# Designing a minibinder against a Flavobacteriaceae DUF4174 protein

The target was a DUF4174 domain-containing protein from Flavobacteriaceae, or possibly one domain of it. The site spanned a helix near its C-terminus, a strand and neighbouring loops.

Target sequence: MKFRTLIGFSILVLLTNLINAQDLSKHQWNNRVLLIITEDTGNTVFQNQINSLNNQDQALKERKLLVYQISPTHYKIGISEHHTWTVSQKLYRQFKTEKTSFVVLLIGLDGSVKQKQDHILNPKTLFNIIDGMPMRLSEIRGNK

Starting binder, a helical design of 75 residues: SEILKEFIILYEELKELNPIDAEVFLEFFEFFLKRGEEKDFDKILKFFEDLDPEIREKIRIFFKKLYEFKKKIQN

Backbone model:
Amino acid sequence: MKFRTLIGFSILVLLTNLINAQDLSKHQWNNRVLLIITEDTGNTVFQNQINSLNNQDQALKERKLLVYQISPTHYKIGISEHHTWTVSQKLYRQFKTEKTSFVVLLIGLDGSVKQKQDHILNPKTLFNIIDGMPMRLSEIRGNK
Amino acid sequence: SEILKEFIILYEELKELNPIDAEVFLEFFEFFLKRGEEKDFDKILKFFEDLDPEIREKIRIFFKKLYEFKKKIQN
């Protein structure tokens, strides 16, 4: 009786800790997602992060990596000026949990956060992080 | 629990064959505990499509048991 109750409670607690990534569920198993989150799109760190990803299209595509730019009131998918901003507060509220001016999150194929930091994640480090992931290694092994 | 014992046995078997497959299996186990559903089975098995069919069948059976265990707890 007590042993089964404790196991059931422990599993329930584990399930409740996973709410944060579901808004991006359409990308699960299809794409990794880089969230670049700023209080203000004029922020120099934010702009430097976006500029660092210019001319990385092939490396991003090979890793199935989508880039989201997120402000308090808008988001954009992609880094090109031709992509349009969408009005939404939801992603910022969901993923900007600290009071820093800038944060970047890397979300894996399984929808979980794999990396979070409040300073620029340079592309070499970003790609090395992804290339060390078990599912990425499996892709490389199988040429998938 | 019985599910954890079965996980460890299969994880160690995969690790002896290929550590990458063991770590992928661990990631799917953690995912499935958190929010996996029956619709995810095909995606999980696709990652293991190149494994020995006997091992792949053990993985299928394990996740089926895990799903049934989760259903019992949620009902």

All structures and effects on binding described here were computational predictions, with nothing measured. Each mutant was built on the running best binder and compared with it.

## The rim of the site and helix 2

Glu49Arg changed a binder loop residue that formed a salt bridge with target Lys144. Predicted binding was preserved. Arg49 found no lasting partner, which suggested that the bridge was dispensable.

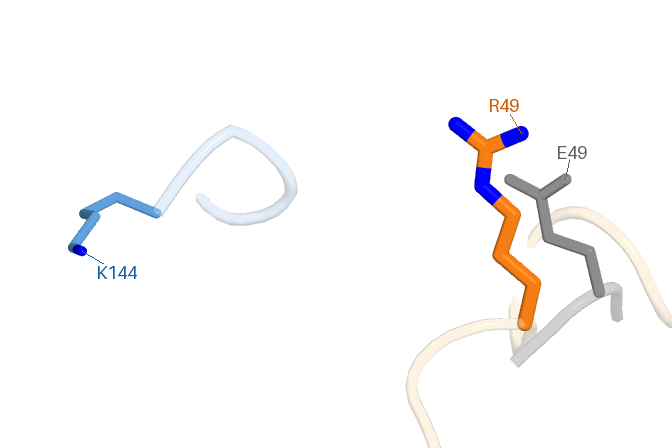
Glu49Arg beside target Lys144, with the old side chain gray, the new one orange and target residues blue. In every panel, a dashed line is a polar contact in that particular model; only those that persist from model to model count as bonds in the text.

Glu27Trp and Phe31Trp came together on helix 2. Glu27 had paired with target Lys114, close to Asp110, and rested on Pro134 and Met135; Phe31 had lain against target Gln28, Trp29 and Asp110. This mutant was predicted to bind far more weakly than the running best. It had no reliable docking position. Added bulk or the lost charge could have been responsible.

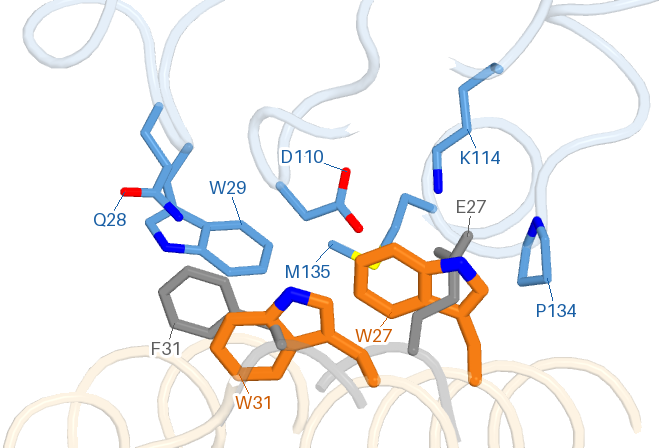
Glu27Trp and Phe31Trp with target Gln28, Trp29, Asp110, Lys114, Pro134 and Met135.

Arg35Gln replaced a helix 2 residue that hydrogen-bonded to the backbone of target Asp110 and leaned on Gly111. The binder's modelled hold was essentially unchanged. Gln35 only grazed target Gln28 and Asp110, so arginine's contacts seemed unnecessary in this design.

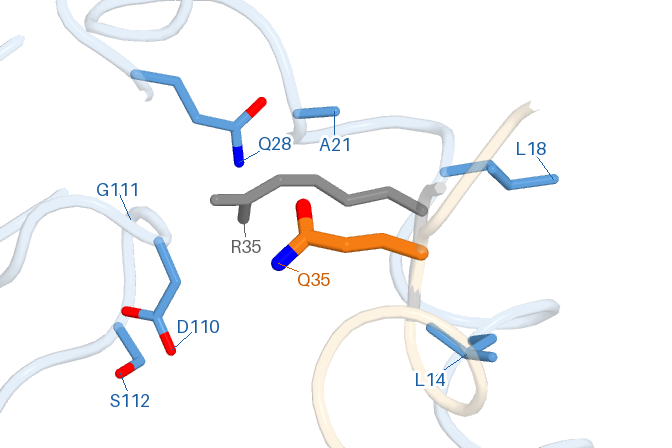
Arg35Gln near target Gln28, Asp110 and Gly111.

Leu33Val shortened a helix 2 side chain that brushed target Leu15. Introducing it left predicted affinity about the same. The binder shifted and Val33 made no consistent contact, suggesting that the original touch mattered little.

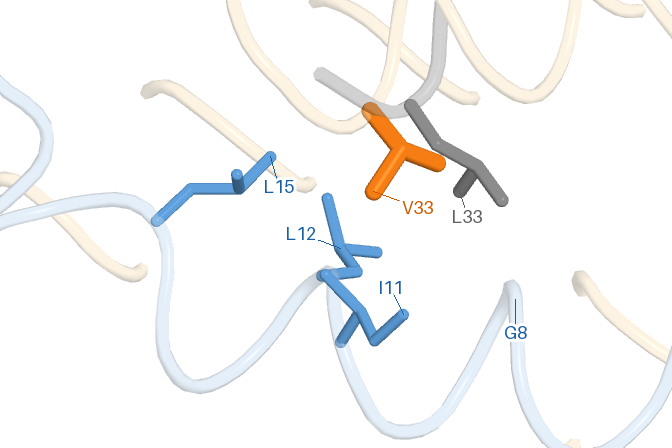
Leu33Val near target Ile11, Leu12 and Leu15.

## The loop before helix 2 and the surrounding scaffold

Asn18Asp and Leu26Lys were tried together. Asn18, in a loop, had just reached target Arg141, while Leu26 on helix 2 had no regular partner. In the model, the pair left the binder better at binding, and it became the running best. Asp18 formed a salt bridge with Arg141, while Lys26 stayed unengaged. Binder Phe47 also gained target Ser138, and binder Lys34 lost target Leu18. The new charge pair was a plausible cause, though neither change was tested alone.

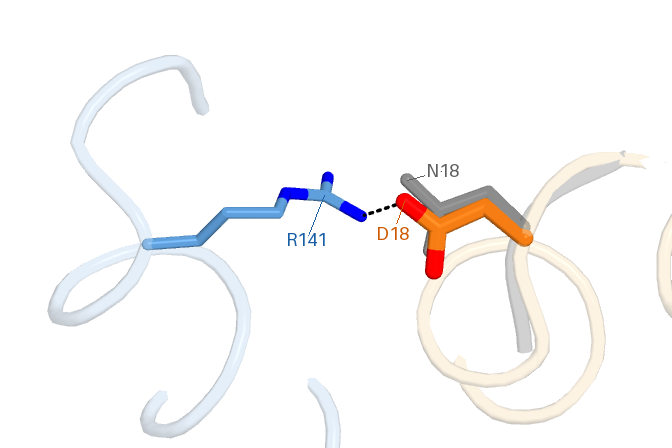
Asn18Asp beside target Arg141, with the old binder overlaid on the new pose.

Ile44Val trimmed a helix 3 residue with no stable target contact. Predicted binding was enhanced, and the change was kept. Val44 had no stable contact in this mutant either, so the contacts did not explain the gain.

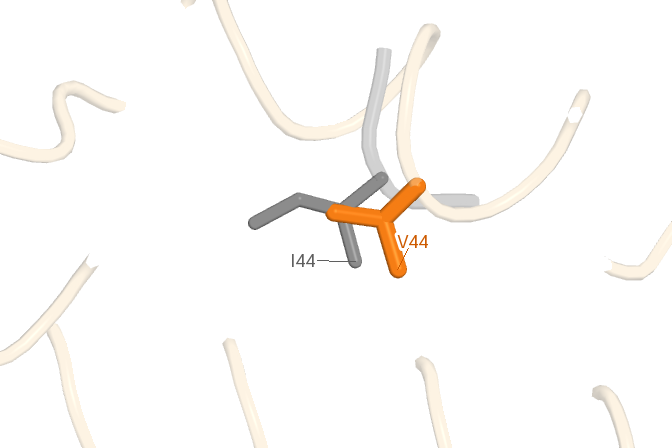
Ile44Val, with no target residue close enough to show.

Glu27Gln was combined with Glu49Asp. Glu27 had bridged to target Lys114, near Asp110, and touched Met135; Glu49 had no persistent contact by this stage. The mutant was predicted to bind more weakly than the running best. Gln27 kept Met135 and hydrogen-bonded to Asp110, while Asp49 remained free. A neutral amide may have been a poor substitute for the salt bridge, although the second change clouded that reading.

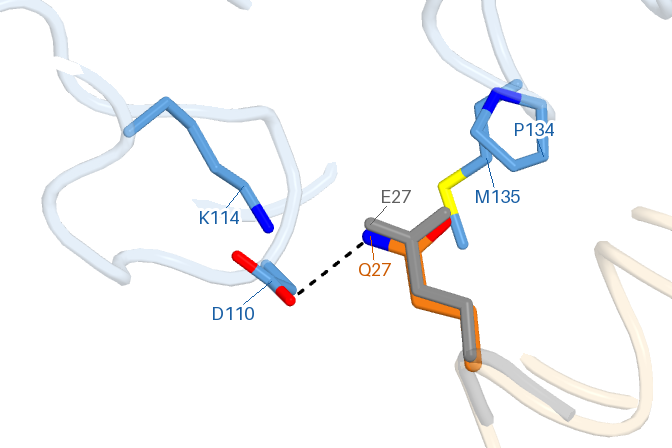
Glu27Gln among target Asp110, Lys114, Pro134 and Met135.

Asp52Ser and Ile55Lys altered a loop and helix 4, at positions that did not engage the target. The computed hold stayed about the same. Neither new residue engaged it either, which probably explained the tolerance.

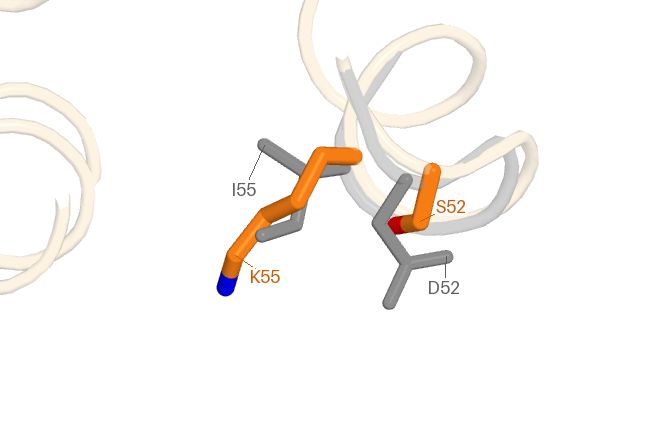
Asp52Ser and Ile55Lys, with the old binder overlaid on the new pose and no target residue nearby.

Phe62Tyr added a hydroxyl to a helix 4 residue away from the interface. Introducing it left expected affinity effectively unchanged. Tyr62 stayed clear of the target. Binder Glu49 regained its bridge to target Lys144, again with no apparent benefit.

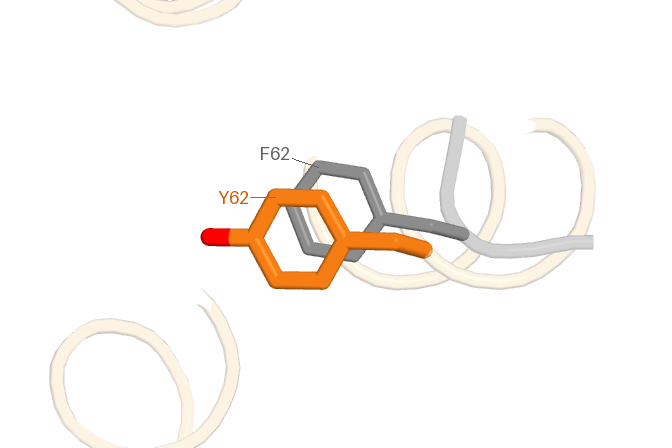
Phe62Tyr, with no target residue within drawing range.

## The binding faces of helices 2 and 3

Phe31Leu was paired with Glu49Arg. Phe31 had rested on target Gln28 and Trp29, and Glu49 had no steady partner. In the model, this left the binder much worse at binding. Leu31 touched target Trp29 and Asp110, while Arg49 stayed free. Because Glu49Arg had been harmless in the starting design, suspicion fell on losing the ring, whose broad, flat surface could suit a neighbouring tryptophan.

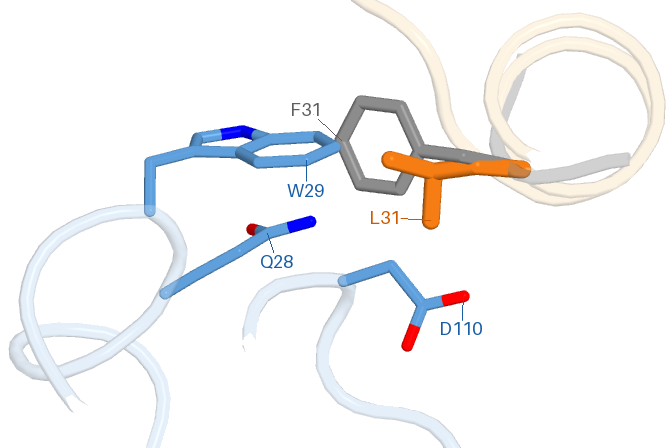
Phe31Leu near target Gln28, Trp29 and Asp110, with the old binder overlaid on the new pose.

Arg35Leu replaced the side chain that hydrogen-bonded to the backbone of target Asp110. Predicted binding was greatly diminished, and no dependable pose emerged. Glutamine had been tolerated without that bond, albeit in the starting design, so the likelier problem was a branched, nonpolar group beside a polar stretch of loop.

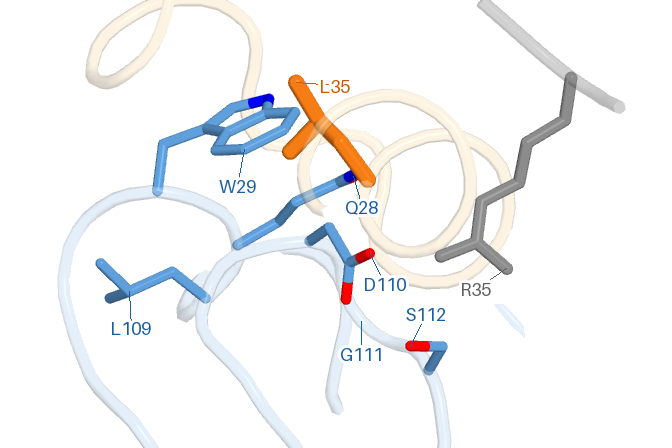
Arg35Leu, overlaid on the earlier design's pose, near target Gln28, Trp29, Asp110 and Gly111.

Asp21Tyr came with Glu49Leu. Asp21 on helix 2 had formed a salt bridge with target Arg141, whereas Glu49 was unengaged. Against the running best, the mutant was predicted to bind far more weakly. The binder moved, Tyr21 only skimmed Arg141, and Leu49 found no partner. Exchanging a compact acid for a bulky neutral ring probably hurt, though it was not tested separately.

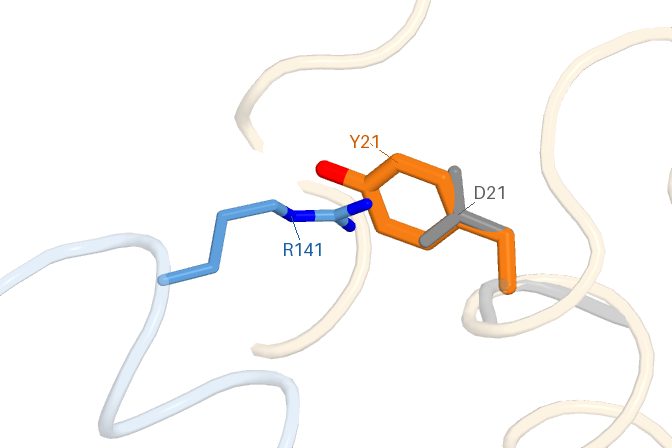
Asp21Tyr beside target Arg141, with the old binder overlaid on the new pose.

Phe47Trp enlarged a helix 3 residue that sat against target Met135. The modelled hold was about unchanged. Trp47 touched target Leu109, Met135 and Ser138, and hydrogen-bonded to the serine. There was apparently room for a larger ring, but the extra contacts brought no predicted gain.

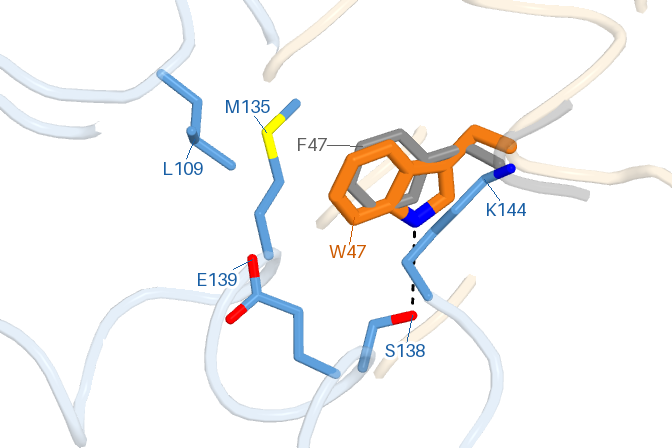
Phe47Trp among target Leu109, Met135 and Ser138.

Glu27Arg was combined with Glu49Asp. As before, Glu27 had paired with target Lys114 near Asp110 and touched Met135, while Glu49 was free. Introducing the pair sharply decreased predicted affinity. Arg27 kept Met135 but put a positive charge beside Lys114; Asp49 made no lasting contact. The Glu27Gln mutant had also carried Glu49Asp and lost less, so arginine appeared worse than glutamine here, plausibly through repulsion.

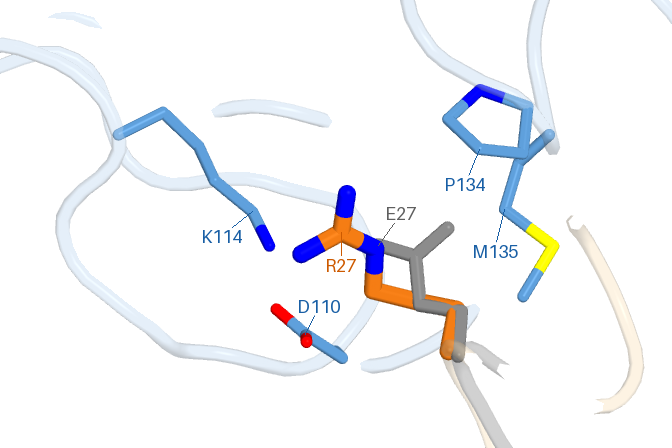
Glu27Arg among target Asp110, Lys114, Pro134 and Met135.

## Around target Pro134 and Trp29

Glu23Val changed a helix 2 residue lying against target Pro134. In the model, it left the binder worse at binding. Val23 still touched the proline, but binder Val24 lost target Met135. Branching close to the backbone may have disturbed how the helix sat.

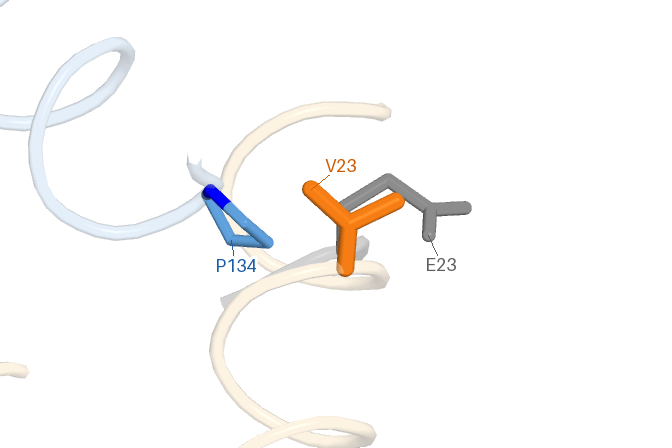
Glu23Val beside target Pro134.

Phe28Leu and Lys34Thr both lay on helix 2. Phe28 had contacted target Trp29 and Met135, while Lys34 no longer had a partner. Predicted binding was enhanced, making this the running best. Leu28 kept the same neighbours, Thr34 stayed free, and binder Phe47 now reached Trp29. The smaller leucine may have let the hydrophobic surfaces fit better, but the changes were not separated.

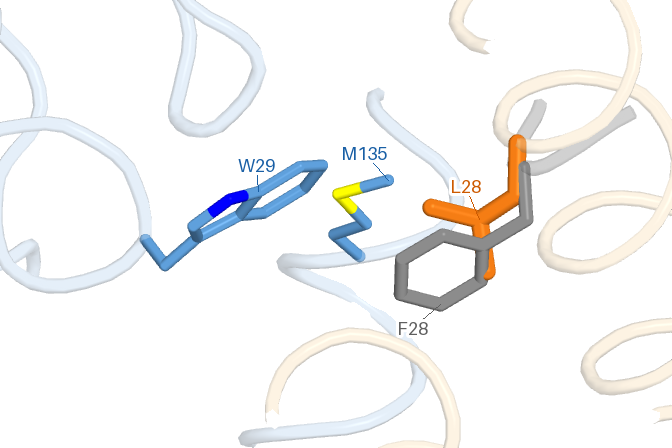
Phe28Leu against target Trp29 and Met135.

Phe31Leu was then tried with Glu49Ser. In the running best, Phe31 lay on target Trp29 and Glu49 bridged to target Lys144. The mutant was predicted to bind far more weakly. The binder shifted, Leu31 touched target Gln28, Trp29 and Asp110, and Ser49 lost the bridge. Binder Glu27 moved from target Met135 to Pro134, binder Arg35 gave up its backbone hydrogen bond and touched target Gln28, and binder Asp40 met Trp29. The ring may have helped to seat the helix, although position 49 had changed too.

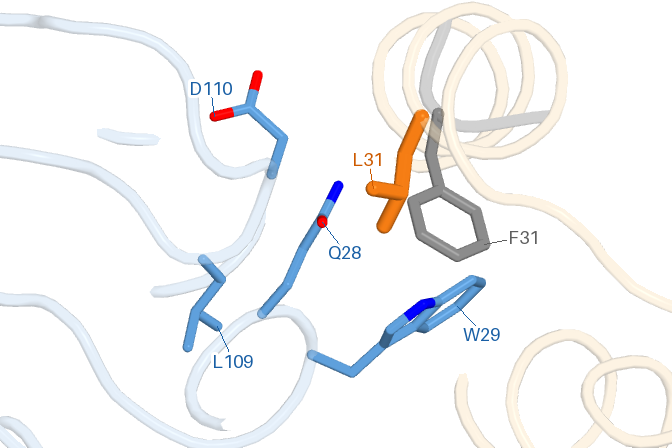
Phe31Leu near target Gln28, Trp29, Leu109 and Asp110, with the old binder overlaid on the new pose.

Glu23Trp came with Lys43Val. Glu23 had touched target Pro134, and Lys43 on helix 3 had lain along target Trp29. The binder's computed hold was weaker. Trp23 reached Pro134 and target Leu137, Val43 kept Trp29, and binder Glu27 traded target Met135 for Pro134. As with Glu23Val, a nearby residue lost Met135, hinting at disturbed packing, but Lys43Val could also have contributed.

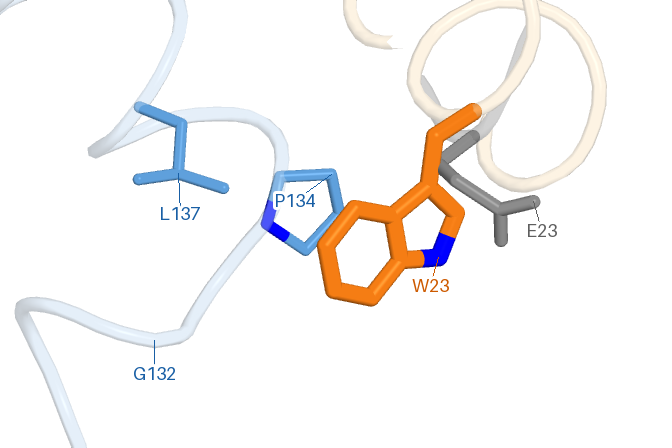
Glu23Trp near target Gly132, Pro134 and Leu137.

## What the site wants from a binder

The best design carried Asn18Asp, Leu26Lys, Phe28Leu, Lys34Thr and Ile44Val. It had a confidently modelled interface and was predicted to bind far better than the start.

Final sequence: SEILKEFIILYEELKELDPIDAEVFKELFEFFLTRGEEKDFDKVLKFFEDLDPEIREKIRIFFKKLYEFKKKIQN

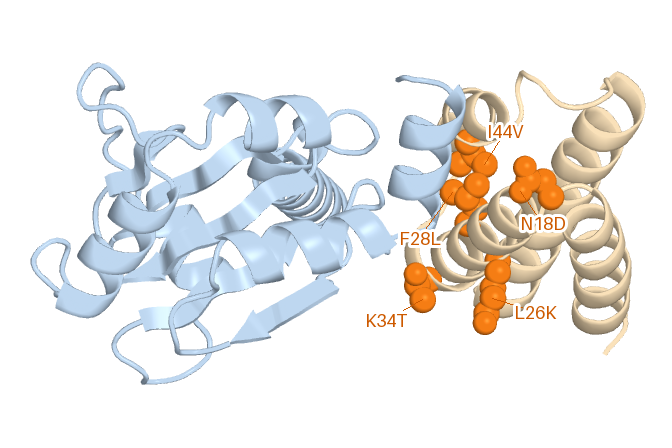
The final complex, with the target pale blue, the binder pale orange and the changed side chains as orange spheres.

The predictions favored a hydrophobic centre over target Trp29 and Met135, covered by binder Val24, Leu28, Phe31, Val44 and Phe47, with Lys43 alongside. Position 31 seemed to need phenylalanine, although it was never changed alone, while position 47 accepted either phenylalanine or tryptophan. Binder Ile20, never varied, covered target Leu137 and Ser138.

Around that centre, they favored acids facing the target's positive charges: Asp18 and Asp21 for Arg141, and Glu27 for Lys114. Binder position 35 suited a polar side chain such as arginine or glutamine, and position 23 did best as glutamate. The bridge from binder Glu49 to target Lys144 looked optional.

The predictions argued against a positive charge at binder position 27, leucine at 31 or 35, tyrosine at 21, hydrophobic replacements at 23, and tryptophans at both 27 and 31. Simply touching more of the target did not reliably improve predicted binding.